User: A glutamate on a target helix touches several residues of this nanobody's CDR1 loop. The target is a Spo0A C-terminal domain-containing protein from Lachnospiraceae.

Target sequence: MVSNDIHAMLYSVGVSQCYRGYDYFITAISMIMEDSRKLHNIQREVYRPIAEQNNTSVQNVEKDIRTIRNVIMRNGGADMLEEMTGCRFRHENMPYPKEIIEIFAKYCKRIAEKP

Starting nanobody: QVQLQESGGGLVQAGGSLRLSCAVSGINIRFRPMYWYRQAPGKQRELVAIISIAGDTKYADSAKGRFTISRDNTKNTVYLQMDNLKPEDTAVYYCNAPTLTRDYWGQGTQVTVSS

Folding the sequences together gives this model.
Amino acid sequence: MVSNDIHAMLYSVGVSQCYRGYDYFITAISMIMEDSRKLHNIQREVYRPIAEQNNTSVQNVEKDIRTIRNVIMRNGGADMLEEMTGCRFRHENMPYPKEIIEIFAKYCKRIAEKP
Amino acid sequence: QVQLQESGGGLVQAGGSLRLSCAVSGINIRFRPMYWYRQAPGKQRELVAIISIAGDTKYADSAKGRFTISRDNTKNTVYLQMDNLKPEDTAVYYCNAPTLTRDYWGQGTQVTVSS
């Protein structure tokens, strides 16, 4: 149920499986749900394992995840994130990709913990 | 600012049907799972039904086969169709909308099932 909801949330803001970073983003969310301490060094603890799994560079993973962030923010994702967190996101306060990953991970954990 | 308004409750004879509605303003239901709970006098509030962001449904054992949760994202409204009602279904029914930091609740609608 939780993994289908991540897909539904991403689709609602224009992110689909046609983006190369789609699977990277889902994997990153899952890794942070399992161990949020990986946020302290996201390149080493999250992006590098993803890059190794996919025979690509950390820079490519980071670029593709940044593209996912940009798509989210163009397609009403600021409203979604504000409703989830209570924090308003604007052009001058653009969230970093790791912040979006953290928000999705925390939200999915909270939903999974409800009866 | 955020409001959930339940309606459709009332008095019904055993075996009858009711359709509850939860009209939501101030947040978009499309970004979150939606829940129906109920609370009978002297009892703890209990989960009745869940509809996920993706549209998947789950039911408490007492509700399976008799109740159907649905949502209409264009009307920002959640429904609970209750069929074959029993006296033990008598309770105040609440809808619930979670965010990352808090849950929003409606005021509830009374359902009374007479034998």
């Amino acid at each position: 149920m939780v993994s289908n909801d991540i897909h539904a949330m991403l689709y609602s803001v224009g992110v689909s499986q046609c983006y190369r970073g789609y699977d990277y983003f889902i994997t990153a969310i899952s890794m942070i749900m399992e161990d949020s301490r990986k946020l302290h060094n996201i390149q080493r603890e999250v992006y590098r394992p993803i890059a190794e799994q996919n025979n690509t560079s950390v820079q490519n993973v980071e670029k593709d995840i940044r593209t996912i962030r940009n798509v989210i923010m163009r397609n009403g994702g600021a409203d979604m994130l504000e409703e989830m967190t209570g924090c308003r996101f604007r052009h001058e306060n653009m969230p970093y990709p790791k912040e979006i990953i953290e928000i999705f991970a925390k939200y999915c954990k909270r939903i999974a913990e409800k009866p | 600012q955020v409001q959930l308004q339940e309606s459709g409750g009332g008095l019904v004879q055993a075996g009858g049907s009711l359709r509850l509605s939860c009209a939501v303003s101030g947040i978009n239901i499309r970004f979150r799972p939606m829940y129906w709970y109920r609370q009978a006098p002297g009892k703890q509030r209990e989960l009745v039904a869940i509809i996920s962001i993706a549209g998947d449904t789950k039911y408490a054992d007492s509700a399976k086969g008799r109740f159907t949760i649905s949502r209409d994202n264009t009307k920002n409204t959640v429904y609970l169709q209750m069929d074959n009602l029993k006296p033990e279904d008598t309770a105040v029914y609440y809808c619930n909308a979670p965010t990352l930091t808090r849950d929003y609740w409606g005021q509830g609608t009374q359902v009374t099932v007479s034998s």

How do they fit together?

Reply: All structures and outcomes here are computed, and none is measured. Numbering runs sequentially along each chain, without an antibody scheme. The glutamate is the target's Glu83. CDR2 meets the target around Asp5, CDR3 reaches from its Met84 to Arg110, and both CDR1 and CDR3 touch its Lys114.

User: What do the CDR2 mutations Ser52→Arg and Ile53→His do?

Reply: The calculation strongly disfavors them. Ser52 and the Ile53 backbone originally hydrogen-bond to the target's Asp5, while the isoleucine rests against its Ala8 and Met9. No reliable complex emerges with the bulkier pair, so crowding is only a guess.

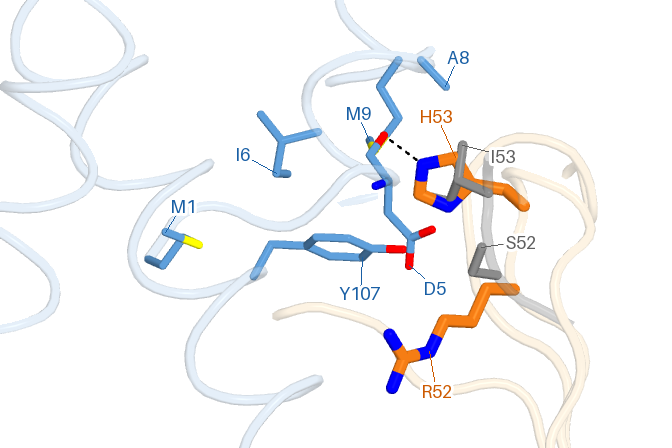
Ile53→His and Ser52→Arg near the target's Asp5 and Met9, with old side chains gray, new ones orange and target residues blue. Dashes in these pictures mark polar contacts in a single prediction; only those that persist from model to model count as bonds in the text.

User: And Pro33→Met in CDR1?

Reply: Predicted binding is much weaker. Proline lies against the target's Ile111, and with methionine the model cannot place the nanobody with confidence. The compact ring may fit the space or hold the loop's shape.

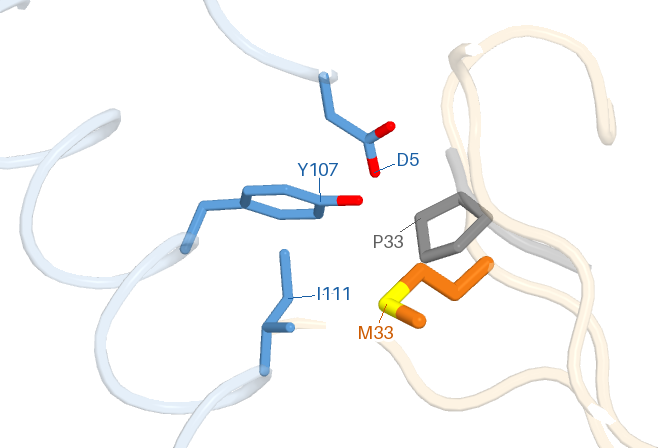
Pro33→Met near the target's Tyr107 and Ile111.

User: What about Phe31→Trp in CDR1 with Asp103→Glu in CDR3?

Reply: The pair is favored by the calculation and enters the working design. Tryptophan keeps phenylalanine's contacts with the target's Met80, Glu83 and Tyr107, reaches Asp79, and hydrogen-bonds to Ser12, which its ring NH makes possible. The nanobody's Glu103 retains the salt bridge to the target's Lys114 but loses the one to Arg110. Tryptophan looks the likelier contributor, though neither mutation appears alone.

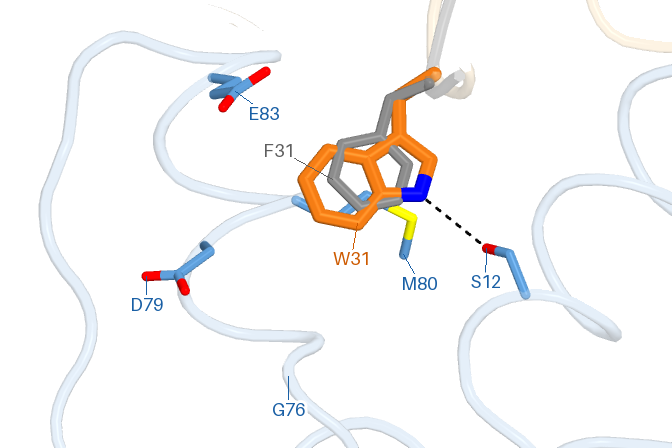
Phe31→Trp among the target's Ser12, Asp79, Met80 and Glu83.

User: How do Arg32→Phe in CDR1 and Ile50→Val and Ala54→Ile in CDR2 fare?

Reply: This design is far less likely to bind, by the model. Phenylalanine replaces a salt bridge to the target's Glu83 with nonpolar contact, Val50 has no lasting partner, and position 54 loses its backbone hydrogen bond to the target's Asp5. The nanobody's Trp31 also loses its bonds to Ser12 and Tyr107, so the cost may be spread out.

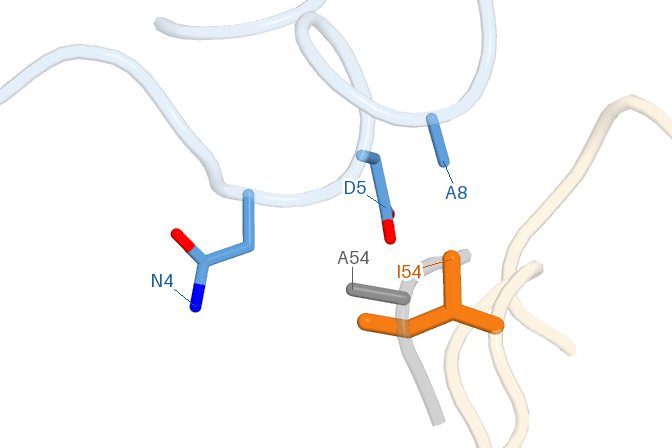
Ala54→Ile beside the target's Asn4, Asp5 and Ala8.

User: Asn28→Asp, in CDR1?

Reply: Predicted binding weakens. The backbone hydrogen bond to the target's Glu83 survives, but the side-chain one goes. Aspartate lacks asparagine's donor group and probably repels the glutamate.

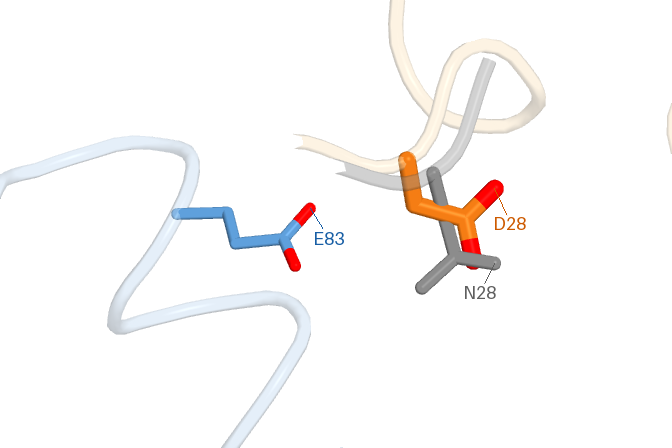
Asn28→Asp beside the target's Glu83.

User: What happens with Ser52→Asn and Ile53→Arg?

Reply: They are heavily disfavored by the calculation. The original residues sit against the target's Asp5 and Met9, while their replacements yield no trustworthy arrangement. Offering arginine to an acidic patch is apparently not enough.

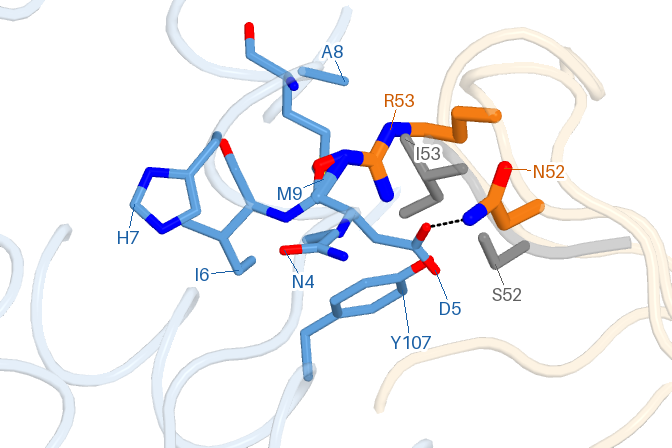
Ile53→Arg and Ser52→Asn near the target's Asp5, Ala8 and Met9.

User: And Thr99→Glu in CDR3?

Reply: Predicted binding is about the same, and the working design keeps threonine. The backbone hydrogen bond to the target's Arg110 disappears, and the new glutamate only grazes its Glu83. The contacts do not explain why this costs so little.

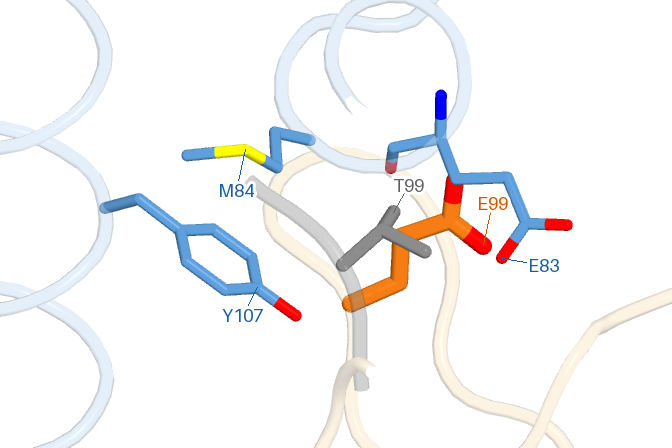
Thr99→Glu near the target's Glu83, Met84 and Tyr107.

User: What of Tyr35→Asp in CDR1 with Ser52→Gly?

Reply: The model makes binding much less likely. Aspartate forms a salt bridge with the target's Lys114, where tyrosine's ring had rested, but the nanobody's Glu103 loses its own bridge to that lysine. Glycine gives up serine's hydrogen bond to the target's Asp5. One charge pair seems merely to replace another while other contacts are lost.

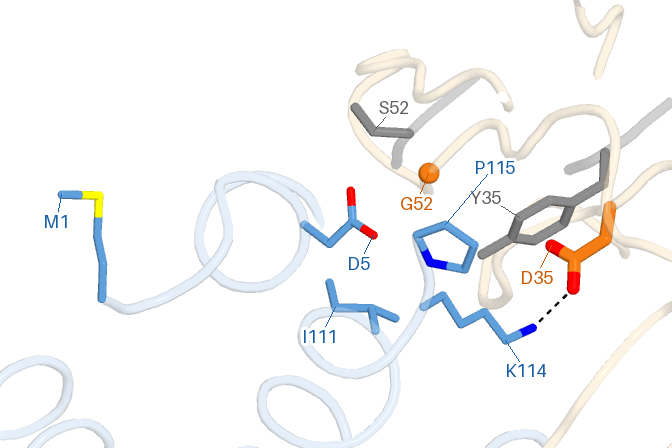
Tyr35→Asp and Ser52→Gly with the target's Lys114 and Asp5.

User: Ile27→Leu in CDR1 with Leu100→Gln in CDR3?

Reply: The calculation disfavors this pair. Position 27 brushes the target's Glu83 either way. Glutamine at 100 loses leucine's backbone hydrogen bond to the target's Met84 and its packing with Lys106, Tyr107 and Arg110. A polar amide may suit those carbon-rich surfaces poorly.

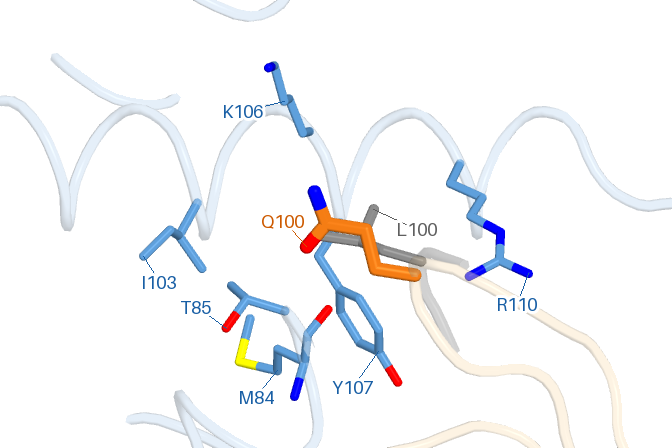
Leu100→Gln among the target's Met84, Lys106, Tyr107 and Arg110.

User: How about Arg32→Asn, Asp56→Glu and Pro98→Met, one in each CDR?

Reply: Predicted binding is stronger, and all three join the working design. Asparagine trades the salt bridge with the target's Glu83 for hydrogen bonds to both Glu83 and Tyr107. Glu56 keeps the hydrogen bond to the target's Asn4, and methionine extends proline's contact with Lys114 to Arg110. No single mutation can take the credit.

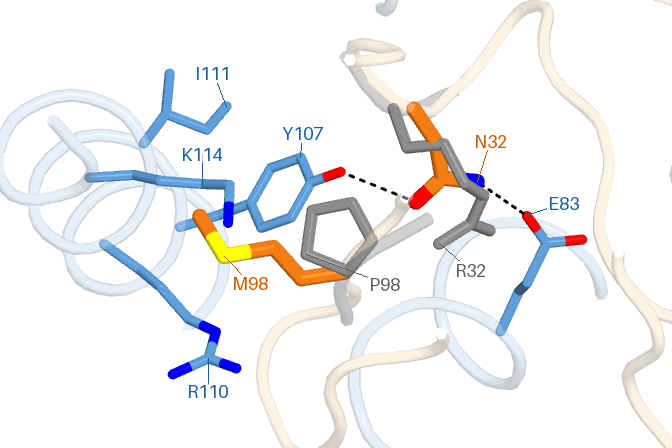
Pro98→Met and Arg32→Asn near the target's Glu83, Tyr107, Arg110 and Lys114.

User: What does Ile53→Thr do?

Reply: It leaves the design less likely to bind, by the model. Threonine adds hydrogen bonds to the target's Asp5 but loses isoleucine's contact with Met9. Nonpolar contact here appears to be worth more than extra polar bonds.

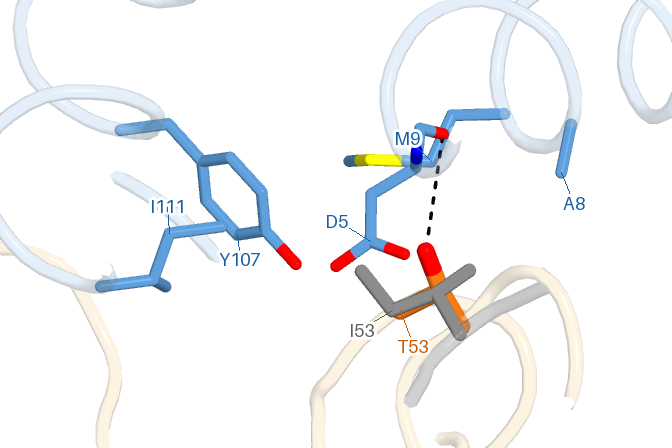
Ile53→Thr beside the target's Asp5, Ala8 and Met9.

User: And Tyr35→Lys with Leu100→Ile?

Reply: Predicted binding is far weaker. The new lysine puts a positive charge beside the target's Lys114, which loses its bonds to the nanobody's Tyr37, Asn96 and Glu103. Isoleucine still touches the target's Tyr107 but drops the backbone bond to Met84. Repulsion is a plausible main cause.

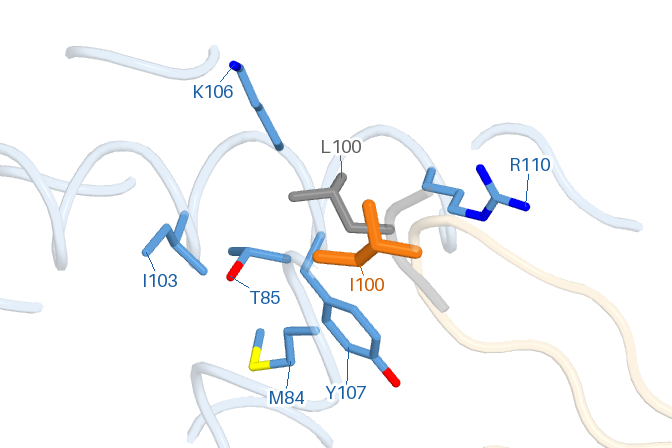
Leu100→Ile among the target's Met84, Lys106 and Tyr107.

User: Thr99→Asn?

Reply: This mutation is favored by the calculation and is carried forward. Asparagine preserves threonine's contacts with the target's Met84 and Arg110 and adds a hydrogen bond to the Glu83 backbone. Its nanobody neighbors gain too: Met98 reaches the target's Ile111, and Leu100 and Thr101 engage Thr85, although Leu100 loses a bond to Arg110. The amide may help seat the whole loop.

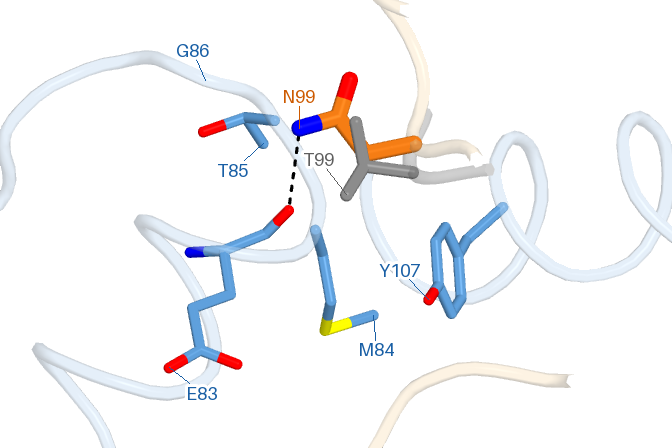
Thr99→Asn beside the target's Glu83, Met84 and Thr85.

User: What about Asn32→Pro with Leu100→Gly?

Reply: Binding becomes less likely in the model. Proline cannot donate hydrogen bonds, and asparagine's links to the target's Glu83 and Tyr107 vanish. Glycine bonds to the Glu83 backbone in place of Met84's and has no side chain to cover the surface leucine occupied. Either loss could matter.

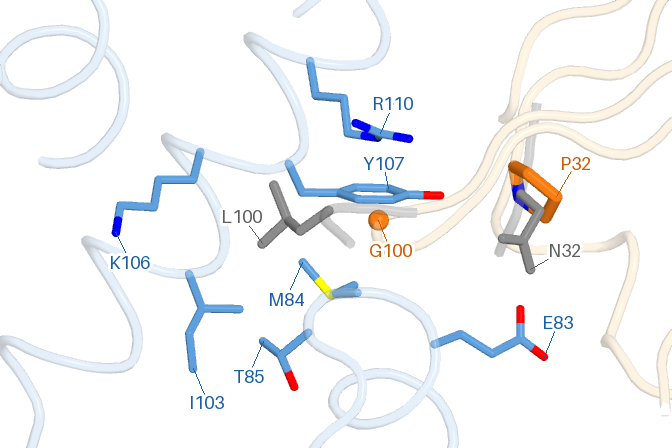
Leu100→Gly and Asn32→Pro near the target's Glu83, Met84 and Tyr107.

User: How do Pro33→Val, Leu100→Asn and Glu103→Ser fare together?

Reply: The calculation disfavors them by a wide margin. Valine only skims the target's Ile111, and serine forfeits the salt bridge to Lys114. Asparagine finds new hydrogen bonds, including one to the backbone of the target's Ile103, but loses leucine's contacts with Thr85 and Lys106 and its backbone bond to Met84. Their shares cannot be separated.

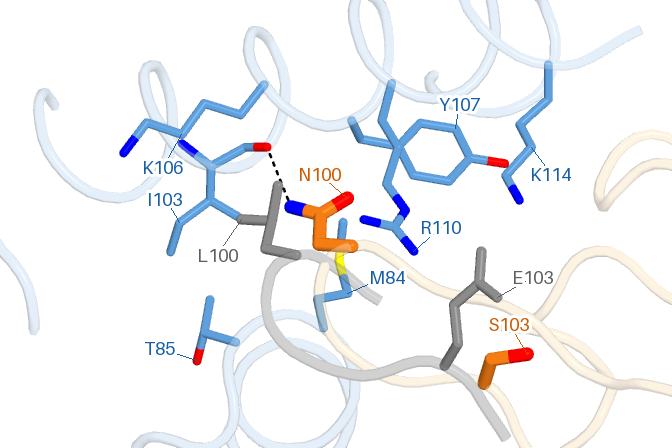
Leu100→Asn and Glu103→Ser near the target's Met84, Tyr107 and Lys114.

User: Tyr35→Phe, with Asn96→Ile and Thr101→Tyr in CDR3?

Reply: Predicted binding falls sharply. Phenylalanine hardly reaches the target's Lys114, and isoleucine cannot supply asparagine's hydrogen bond to it. Tyr101 swaps a bond to the target's Thr85 backbone for one to Lys106. Loosening the hold on Lys114 may outweigh that new contact.

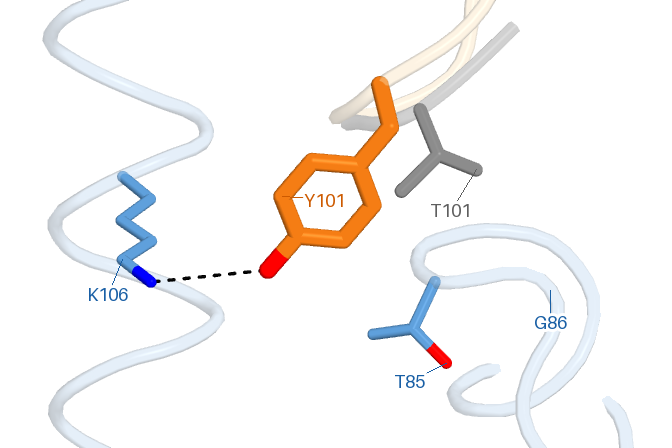
Thr101→Tyr beside the target's Thr85, Gly86 and Lys106.

User: What if Ile27→Leu is paired with Leu100→Ile?

Reply: The model sees little difference, so the working design stands. Leu27 touches the target's Glu83 only lightly, while Ile100 keeps leucine's contacts and adds the target's Ile103 and Arg110. This tolerance suggests that Leu100→Gln and Tyr35→Lys drove the earlier losses in their pairs, though the surrounding sequence has since changed.

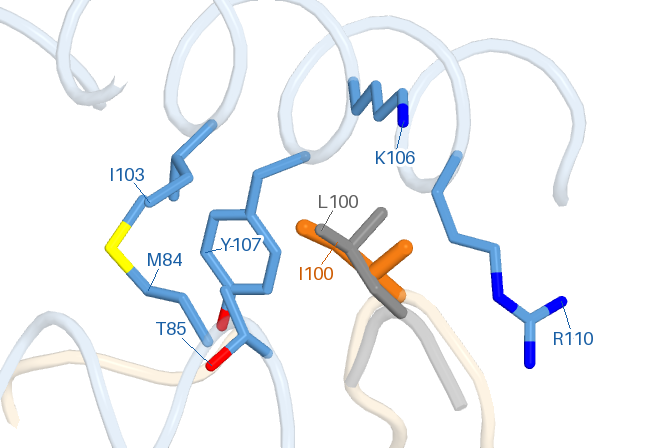
Leu100→Ile among the target's Met84, Ile103, Tyr107 and Arg110.

User: And Tyr35→Ile alone?

Reply: Predicted binding is much weaker. Isoleucine still touches the target's Lys114, but the nanobody's Trp31 loses its hydrogen bonds to Ser12 and Tyr107. The local contact does not explain the drop; tyrosine may help set the angle at which the nanobody sits.

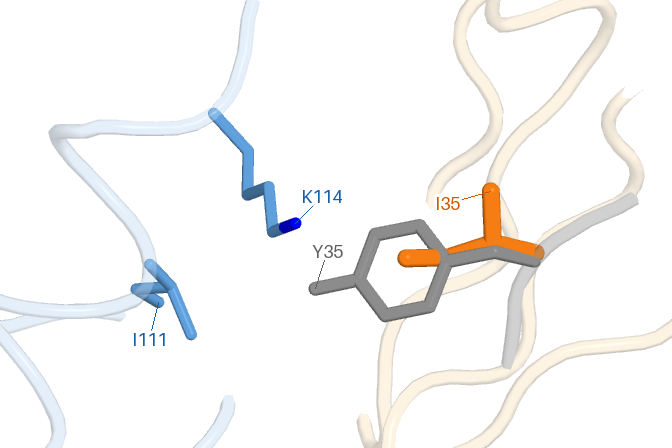
Tyr35→Ile near the target's Ile111 and Lys114.

User: What about Ile27→Arg with Arg102→Lys in CDR3?

Reply: The calculation is roughly indifferent, and neither is kept. Arg27 gains a salt bridge and a hydrogen bond with the target's Glu83, but the nanobody's Asn32 loses its bond to that glutamate, perhaps canceling the gain. Position 102 stays at the fringe of the target's Arg110.

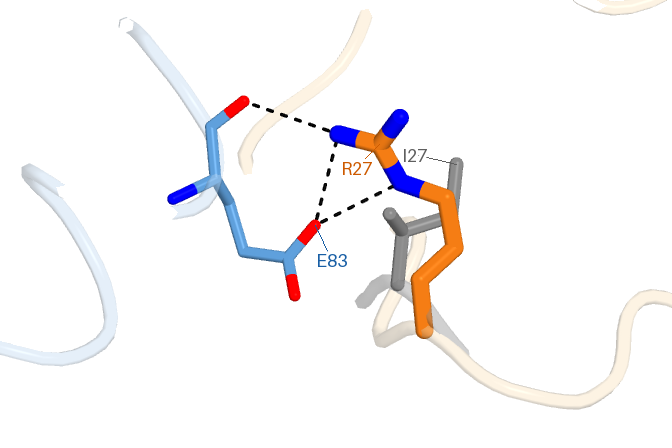
Ile27→Arg beside the target's Glu83.

User: Which design comes out best overall?

Reply: The one carrying Phe31→Trp, Arg32→Asn, Asp56→Glu, Pro98→Met, Thr99→Asn and Asp103→Glu. Its predicted binding is far stronger than the starting nanobody's, and the model is confident in its interface.

Final sequence: QVQLQESGGGLVQAGGSLRLSCAVSGINIRWNPMYWYRQAPGKQRELVAIISIAGETKYADSAKGRFTISRDNTKNTVYLQMDNLKPEDTAVYYCNAMNLTREYWGQGTQVTVSS

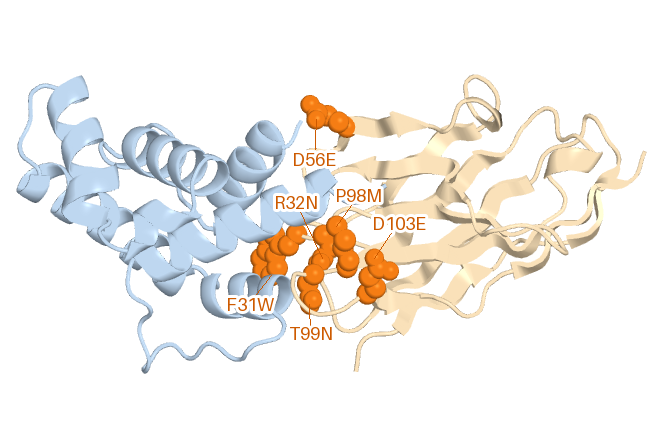
The whole final complex, with the target pale blue, the nanobody pale orange and side chains that differ from the start as orange spheres.

User: So what does this target want from a binder?

Reply: Around the target's Glu83, the predictions favor neutral hydrogen-bond donors: asparagine at nanobody positions 28 and 99, and at 32 as part of a group of mutations. Tryptophan at 31, also introduced in company, spans the target's Ser12 and Met80. Near the target's Asp5 and Met9, they favor keeping small Ser52 and Ala54 around nonpolar Ile53.

Position 100 does best with leucine or isoleucine between the target's Met84 and Tyr107, and Pro33 is worth keeping against its Ile111. The target's Lys114 is best served by the nanobody's Tyr35, supported by Asn96, Met98 and an acid at 103. Position 27 is comparatively tolerant.

The predictions argue against an acid at 28, bulky pairs at 52 and 53, and replacing Tyr35, since every design that replaces it fares much worse. They also warn against giving up a close nonpolar fit just to gain a hydrogen bond or salt bridge.